# Designing a minibinder for a bacterial DDE-type integrase/transposase/recombinase

Our target is a bacterial DDE-type integrase/transposase/recombinase, possibly just one domain of it.

Target sequence: QNLLNQKFNPDKPNQVWSTDFTYISIGYKKYVYLCAILDLYSRKCIAWKLSHHMDAKLACDTLELALNKRKIEETLLFHSDQGSQFKARELRKIIDDNTIMHSFSKPGYPYE

Starting binder: MTEEERERVAREIQEEYRRNPGSPRDRIMYGAAAKLFELSSPGMSPEEIREMARELRDQADEVLAQ

The structures and outcomes here are computed rather than measured, so whatever we say about binding is a prediction.

## Step 1: Positions 35 and 51

We change the binder's K to R at position 35 and E to Q at position 51, and get a stronger predicted binder. On helix 2, R35 keeps lysine's salt bridge to target D20 and its contacts with T22 and L34, and adds a hydrogen bond to T22. Arginine's broad guanidinium group plausibly serves both polar partners, while Q51 makes no lasting contact. Both replacements enter the template, our best design so far.

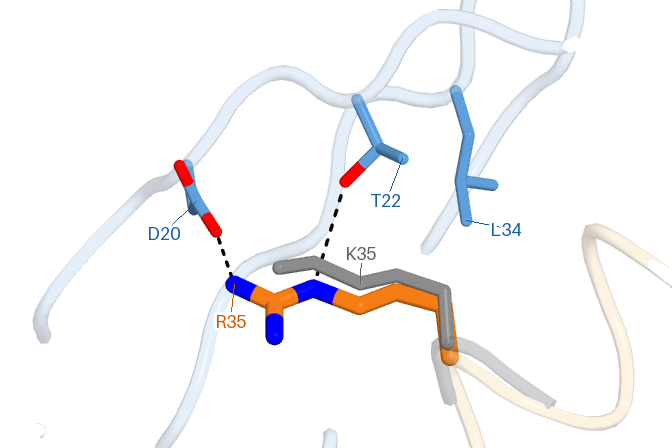
K to R at position 35 beside target D20, T22 and L34, with the old side chain gray, the new one orange and the target's residues blue. These views use one predicted model apiece and draw its polar contacts as dashes; the discussion ignores those that don't recur across predictions.

## Step 2: Positions 14 and 48

Next come Q to L at position 14 and E to D at position 48. Between template and variant, the prediction favors neither. Position 14, on helix 1, stays off the interface, and the shorter acid at 48, on helix 3, still reaches target K44. We keep the template.

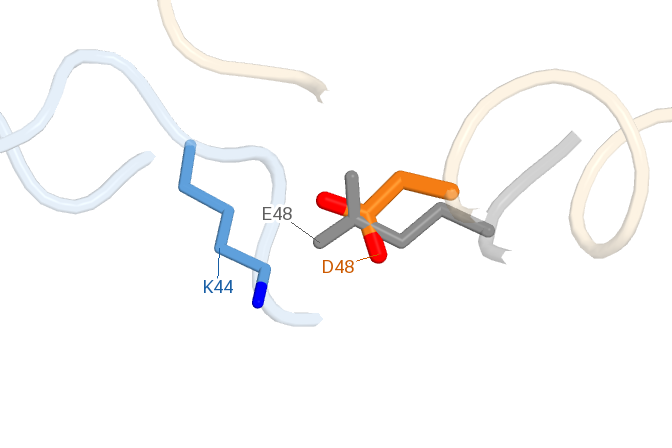
E to D at position 48, with target K44.

## Step 3: Positions 6 and 41

Once we introduce R to L at position 6 and S to D at position 41, the modeled interaction persists essentially unaltered. Position 6 has no steady target contact. Position 41 bonds to target R43 backbone to backbone, which aspartate does as readily as serine. Binder R35 loses its hydrogen bond to T22 at no evident cost. The template stays.

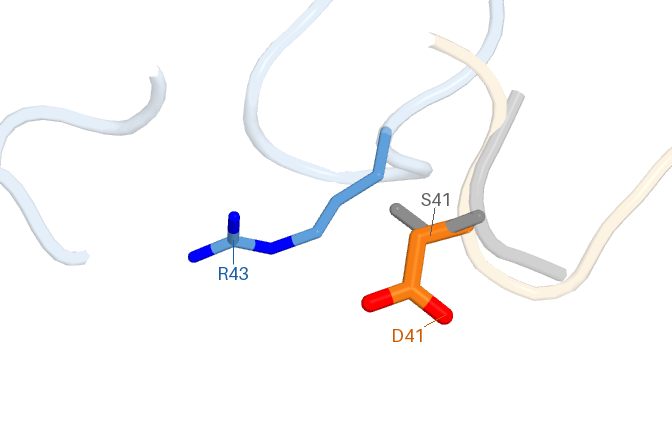
S to D at position 41, with target R43.

## Step 4: Positions 28 and 63

As for I to V at position 28 with V to F at position 63, we expect much worse binding. Both face the hydrophobic patch around target V32 and L50. The smaller V28 no longer reaches target I26, and the bulky F63 loses the backbone hydrogen bond to H52. Binder Q59 also loses its bond to L50, so the ring may be displacing helix 3.

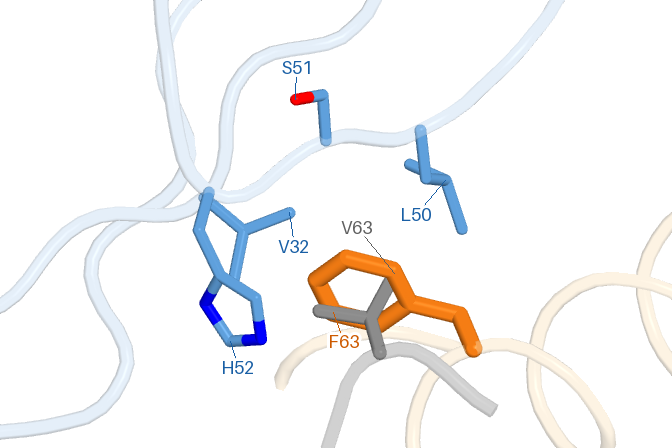
V to F at position 63, among target V32, L50, S51 and H52.

## Step 5: Positions 27, 52 and 59

R to I at position 27, M to F at position 52 and Q to K at position 59 give a far weaker predicted binder. I27 still meets target I26, and F52 still meets W48. The clearest change is at 59, where lysine gives up glutamine's hydrogen bond to the target's L50 backbone and its contact with K49. A positive charge near K49 may also be unwelcome.

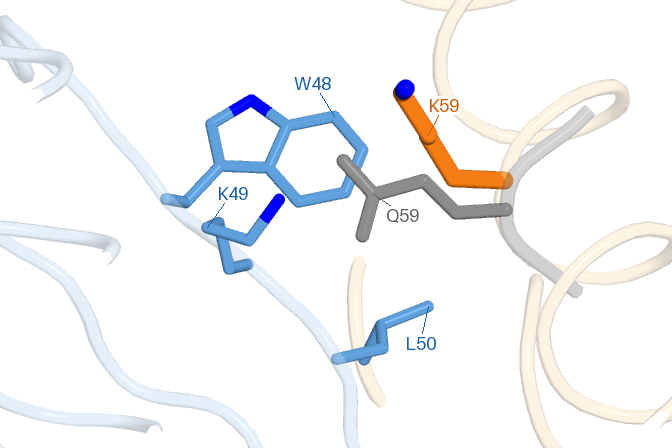
Q to K at position 59, with target W48, K49 and L50.

## Step 6: Positions 32 and 56

Now take A to S at position 32 and L to P at position 56. Of the two designs, the better predicted binder is the template. Both new residues touch target W48, but binder M52 loses that contact, and R35 loses target D20 and L34. Proline lacks the backbone NH that a helix needs, so it may distort helix 3.

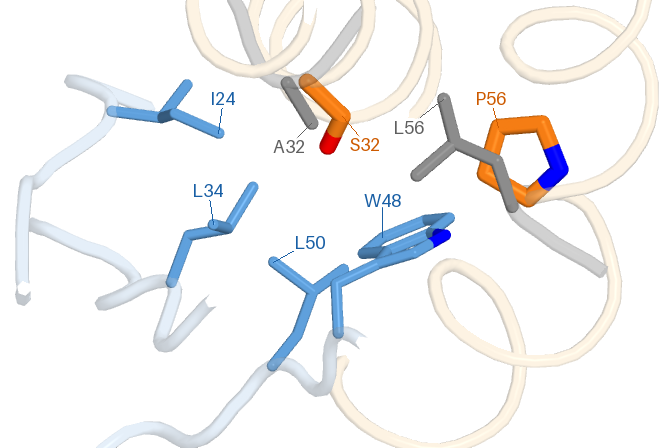
A to S at position 32 and L to P at position 56, near target I24, L34, W48 and L50.

## Step 7: Positions 17, 56 and 60

With Y to K at position 17, L to I at position 56 and A to W at position 60, the modeled interaction weakens sharply. I56 keeps target W48 and adds L50. K17 loses tyrosine's faint contact with target I26, and W60 finds no steady partner where alanine grazed L50. Tryptophan may be too large here, but the contacts hardly explain so big a drop.

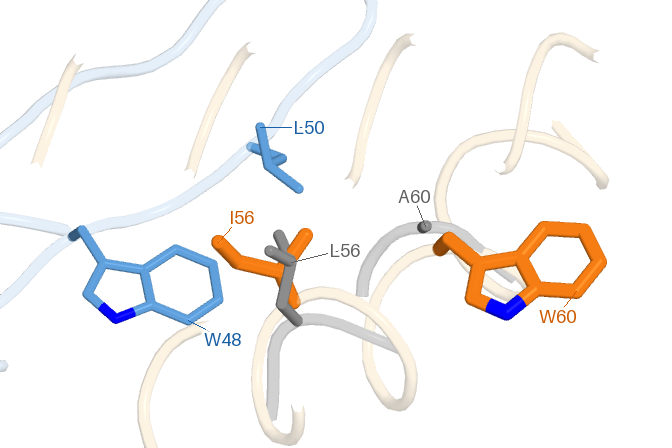
L to I at position 56 and A to W at position 60, with target W48 and L50.

## Step 8: Positions 14 and 40

With Q to L at position 14 and S to G at position 40, the design is expected to bind better. Serine's hydrogen bond to the target's C45 backbone disappears, and glycine only brushes L38, R43, K44 and C45. Yet binder L39 now meets target D20, M44 meets K44, and Q59 bonds to the W48 backbone.

Perhaps removing the side chain lets helix 2 settle. L14 makes no contact and appeared in the neutral step 2, which points toward glycine without proving it. Both join the template.

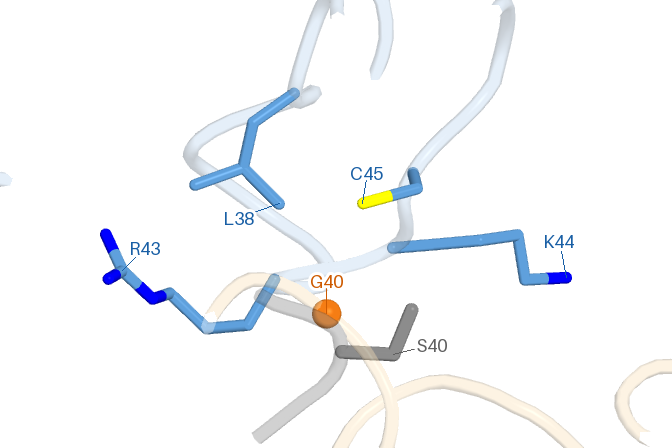
S to G at position 40, facing target L38, R43, K44 and C45.

## Step 9: Positions 37, 44 and 58

F to Y at position 37, M to Q at position 44 and D to E at position 58 make a weaker predicted binder. Positions 37 and 58 stay off the interface. In the loop, Q44 keeps target K44 and even adds a hydrogen bond to the C45 backbone, while binder L39 loses D20. An extra hydrogen bond evidently guarantees nothing, and the cause remains unclear.

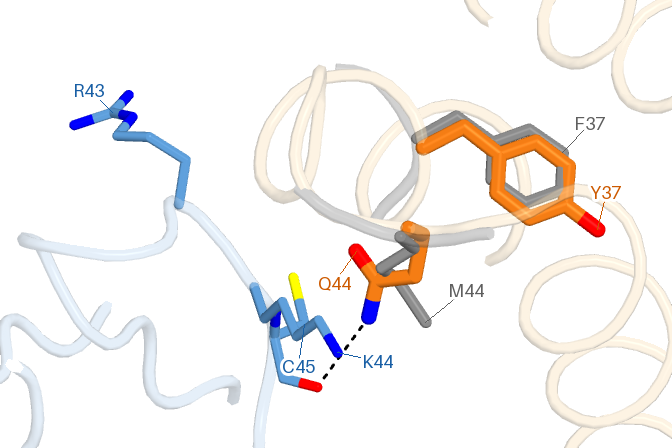
M to Q at position 44 and F to Y at position 37, with target R43, K44 and C45.

## Step 10: Positions 59 and 63

We try Q to Y at position 59 and V to T at position 63, and the prediction favors the template by far. Tyrosine touches target L50 but loses glutamine's hydrogen bonds to the W48 and L50 backbone. Threonine, valine's polar look-alike, still touches H52 but loses the backbone bond to it, along with V32 and L50. Both probably loosen helix 3 from the target's strand.

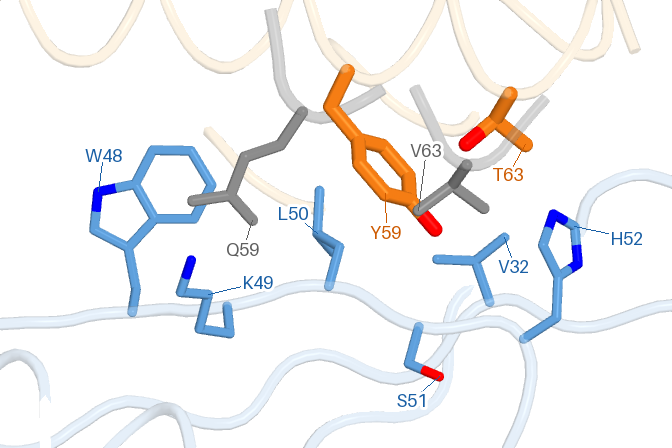
Q to Y at position 59 and V to T at position 63, along target V32, W48, K49, L50, S51 and H52.

## Step 11: Positions 27, 39 and 60

Once we introduce R to L at position 27, L to S at position 39 and A to L at position 60, predicted binding weakens greatly. The binder shifts on the target. L27 and S39 lose their partners, target I26 and D20, while L60 reaches I26 and V32. Binder I28 loses V32 and L50, and R35 loses its salt bridge. The larger residue at 60 may be crowding I28 out.

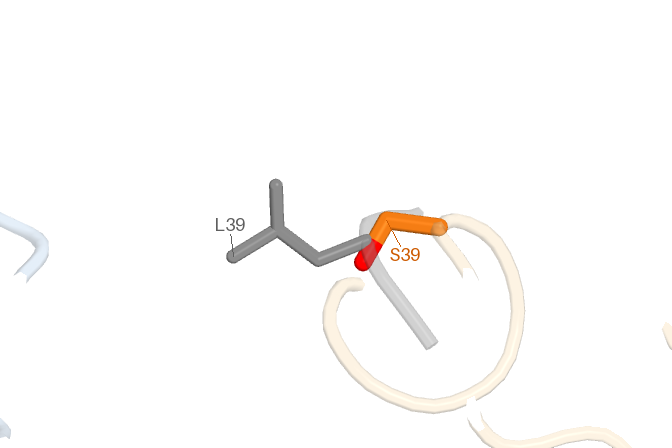
L to S at position 39, with the old binder laid onto the new pose and no target residue near enough to draw.

## Step 12: Positions 28, 36 and 44

As for I to D at position 28, L to I at position 36 and M to K at position 44, predicted binding ends up much worse. The model cannot place this binder reliably, so we can only reason from the old contacts. Aspartate would put a charge against the target's hydrophobic I26, V32 and L50. Isoleucine would reshape the fit against L34 and W48, and lysine would face a like charge in target K44.

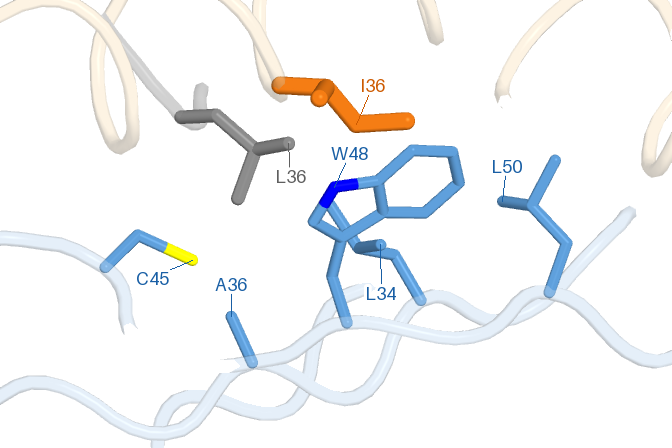
L to I at position 36, with target L34, A36, C45, W48 and L50.

## Step 13: Positions 31 and 45

G to E at position 31 and S to T at position 45 give an about equally effective predicted binder. Glutamate rests against target I24, which glycine only skimmed, and loop position 45 stays uninvolved. There seems to be room at 31, but an acid offers isoleucine little. The template stays.

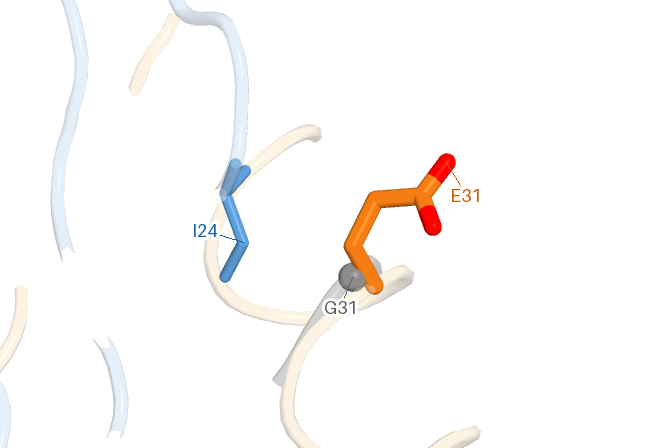
G to E at position 31, with target I24.

## Step 14: Positions 27, 52 and 56

Now consider R to Y at position 27, M to R at position 52 and L to I at position 56. The better predicted binder is the template. Y27 keeps target I26, and R52 and I56 keep W48. The losses lie elsewhere: binder I28, L39 and M44 part from target L50, D20 and K44, respectively. The new shapes may seat the helices less well.

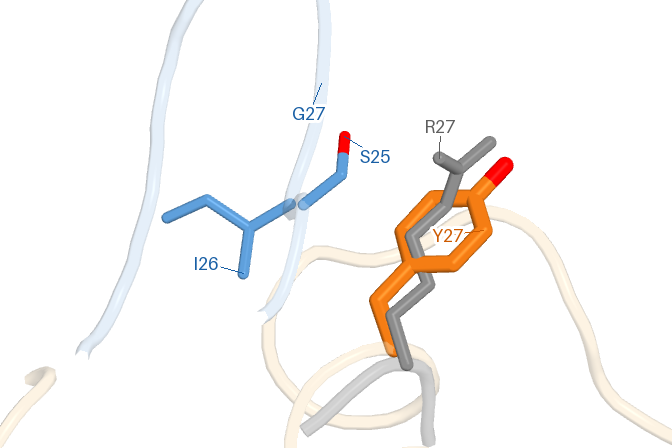
R to Y at position 27, beside target S25, I26 and G27.

## Step 15: Positions 2, 41 and 48

With T to S at position 2, S to G at position 41 and E to D at position 48, the modeled interaction strengthens. Locally, little changes: S2 makes no contact, G41 grazes target R43 as serine did, and D48 keeps the salt bridge to K44. Farther off, binder R27 gains a hydrogen bond to target S25, and A32 meets L34. A second glycine may help helix 2 settle, though nothing isolates it. All three enter the template.

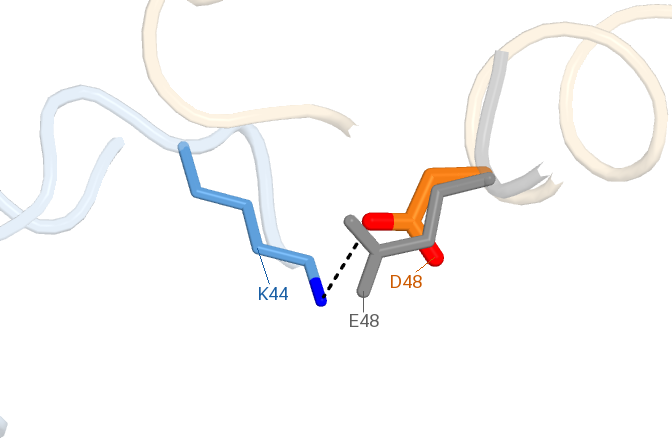
E to D at position 48, with target K44.

## Step 16: Positions 24 and 66

With P to V at position 24 and Q to F at position 66, we expect worse binding. Valine makes fuller contact with target I26 than proline did, but binder R27 loses both S25 and I26. The terminal F66 only skims target H52, where glutamine rested against it. Proline may help set the start of helix 2.

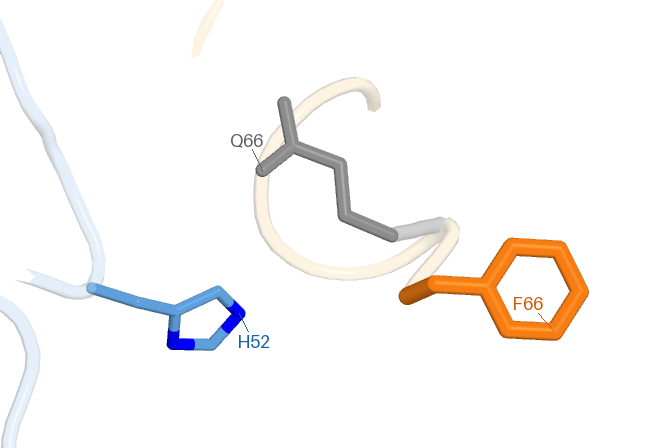
Q to F at position 66, with target H52.

## Step 17: Positions 24 and 64

P to D at position 24 and L to M at position 64 yield a weaker predicted binder. D24 gains a salt bridge to target K30, and M64 loses a faint contact with I26. Meanwhile, binder R27 loses its bond to S25, and R35 and L39 both lose D20. Again, removing proline may disturb helix 2, at a cost the new bridge does not repay.

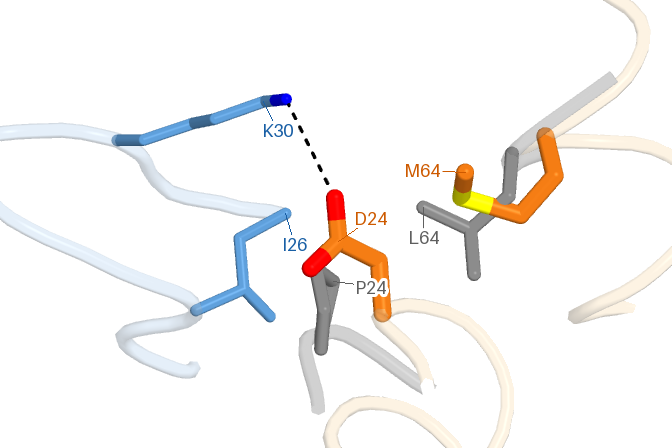
P to D at position 24 and L to M at position 64, with target I26 and K30.

## Step 18: Positions 27 and 42

Between the template and a variant with R to Y at position 27 and P to L at position 42, the prediction favors the template. Tyrosine keeps target I26 but loses arginine's hydrogen bond to S25, and binder A32 loses L34. Position 42 hardly meets target R43 either way. The missing bond is a plausible cause, though losing proline could also alter the backbone.

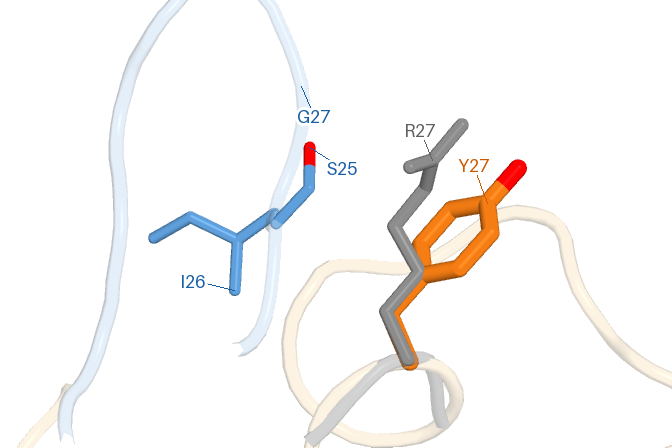
R to Y at position 27, beside target S25, I26 and G27.

## Step 19: Positions 35, 48 and 55

Once we introduce R to L at position 35, D to E at position 48 and E to R at position 55, predicted binding weakens. E48 still pairs with target K44, and R55 still touches W48. Leucine keeps target T22 and L34 and adds I24, but cannot form the salt bridge to D20 or the hydrogen bond to T22. That polar loss is the likeliest explanation.

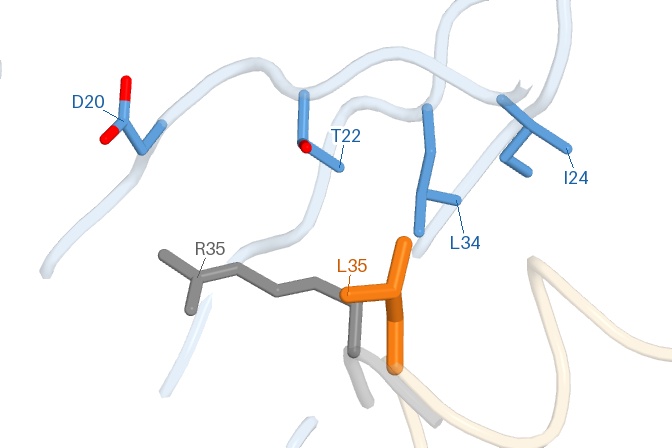
R to L at position 35, among target D20, T22, I24 and L34.

## What this target wants

Our best design is the template from step 15, carrying the replacements from steps 1, 8 and 15. It is predicted to bind far better than the starting design, with a confidently modeled interface.

Final binder: MSEEERERVAREILEEYRRNPGSPRDRIMYGAAARLFELGGPGMSPEDIRQMARELRDQADEVLAQ

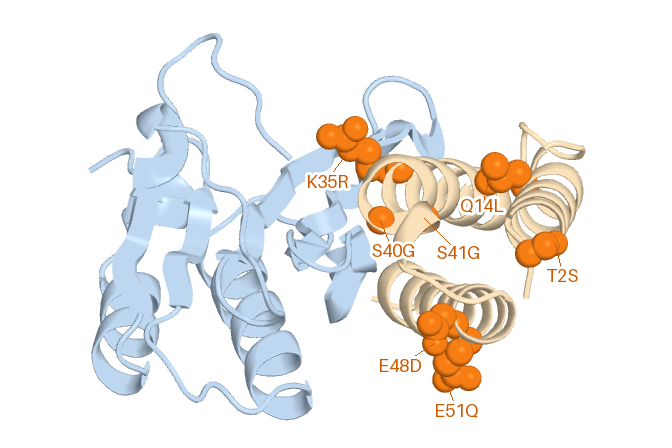
The final complex, with the target pale blue, the binder pale orange and the side chains that differ from the start as orange spheres.

Since the replacements came in groups, advice about single positions is an inference. On binder helix 2, the predictions favor arginine at 35 for target D20 and T22, and arginine at 27 for S25 and I26. They favor hydrophobic I28 against target I26, V32 and L50, and L36 against L34, C45 and W48. Near the end of that helix, they favor glycines at 40 and 41, with binder G43 bonding to the backbone of target R43.

On helix 3, they favor an acid at 48 for target K44, and M52 and L56 against W48. Glutamine at 59 supplies hydrogen bonds to the target's backbone, and valine at 63 fits against V32, L50 and H52.

The predictions argue against bulk at binder positions 60 and 63, polar residues at 28 and 63, proline within helix 3, and giving up P24 or Q59. Above all, they favor keeping the existing contacts together, since a new hydrogen bond or salt bridge can accompany a worse design when others come apart.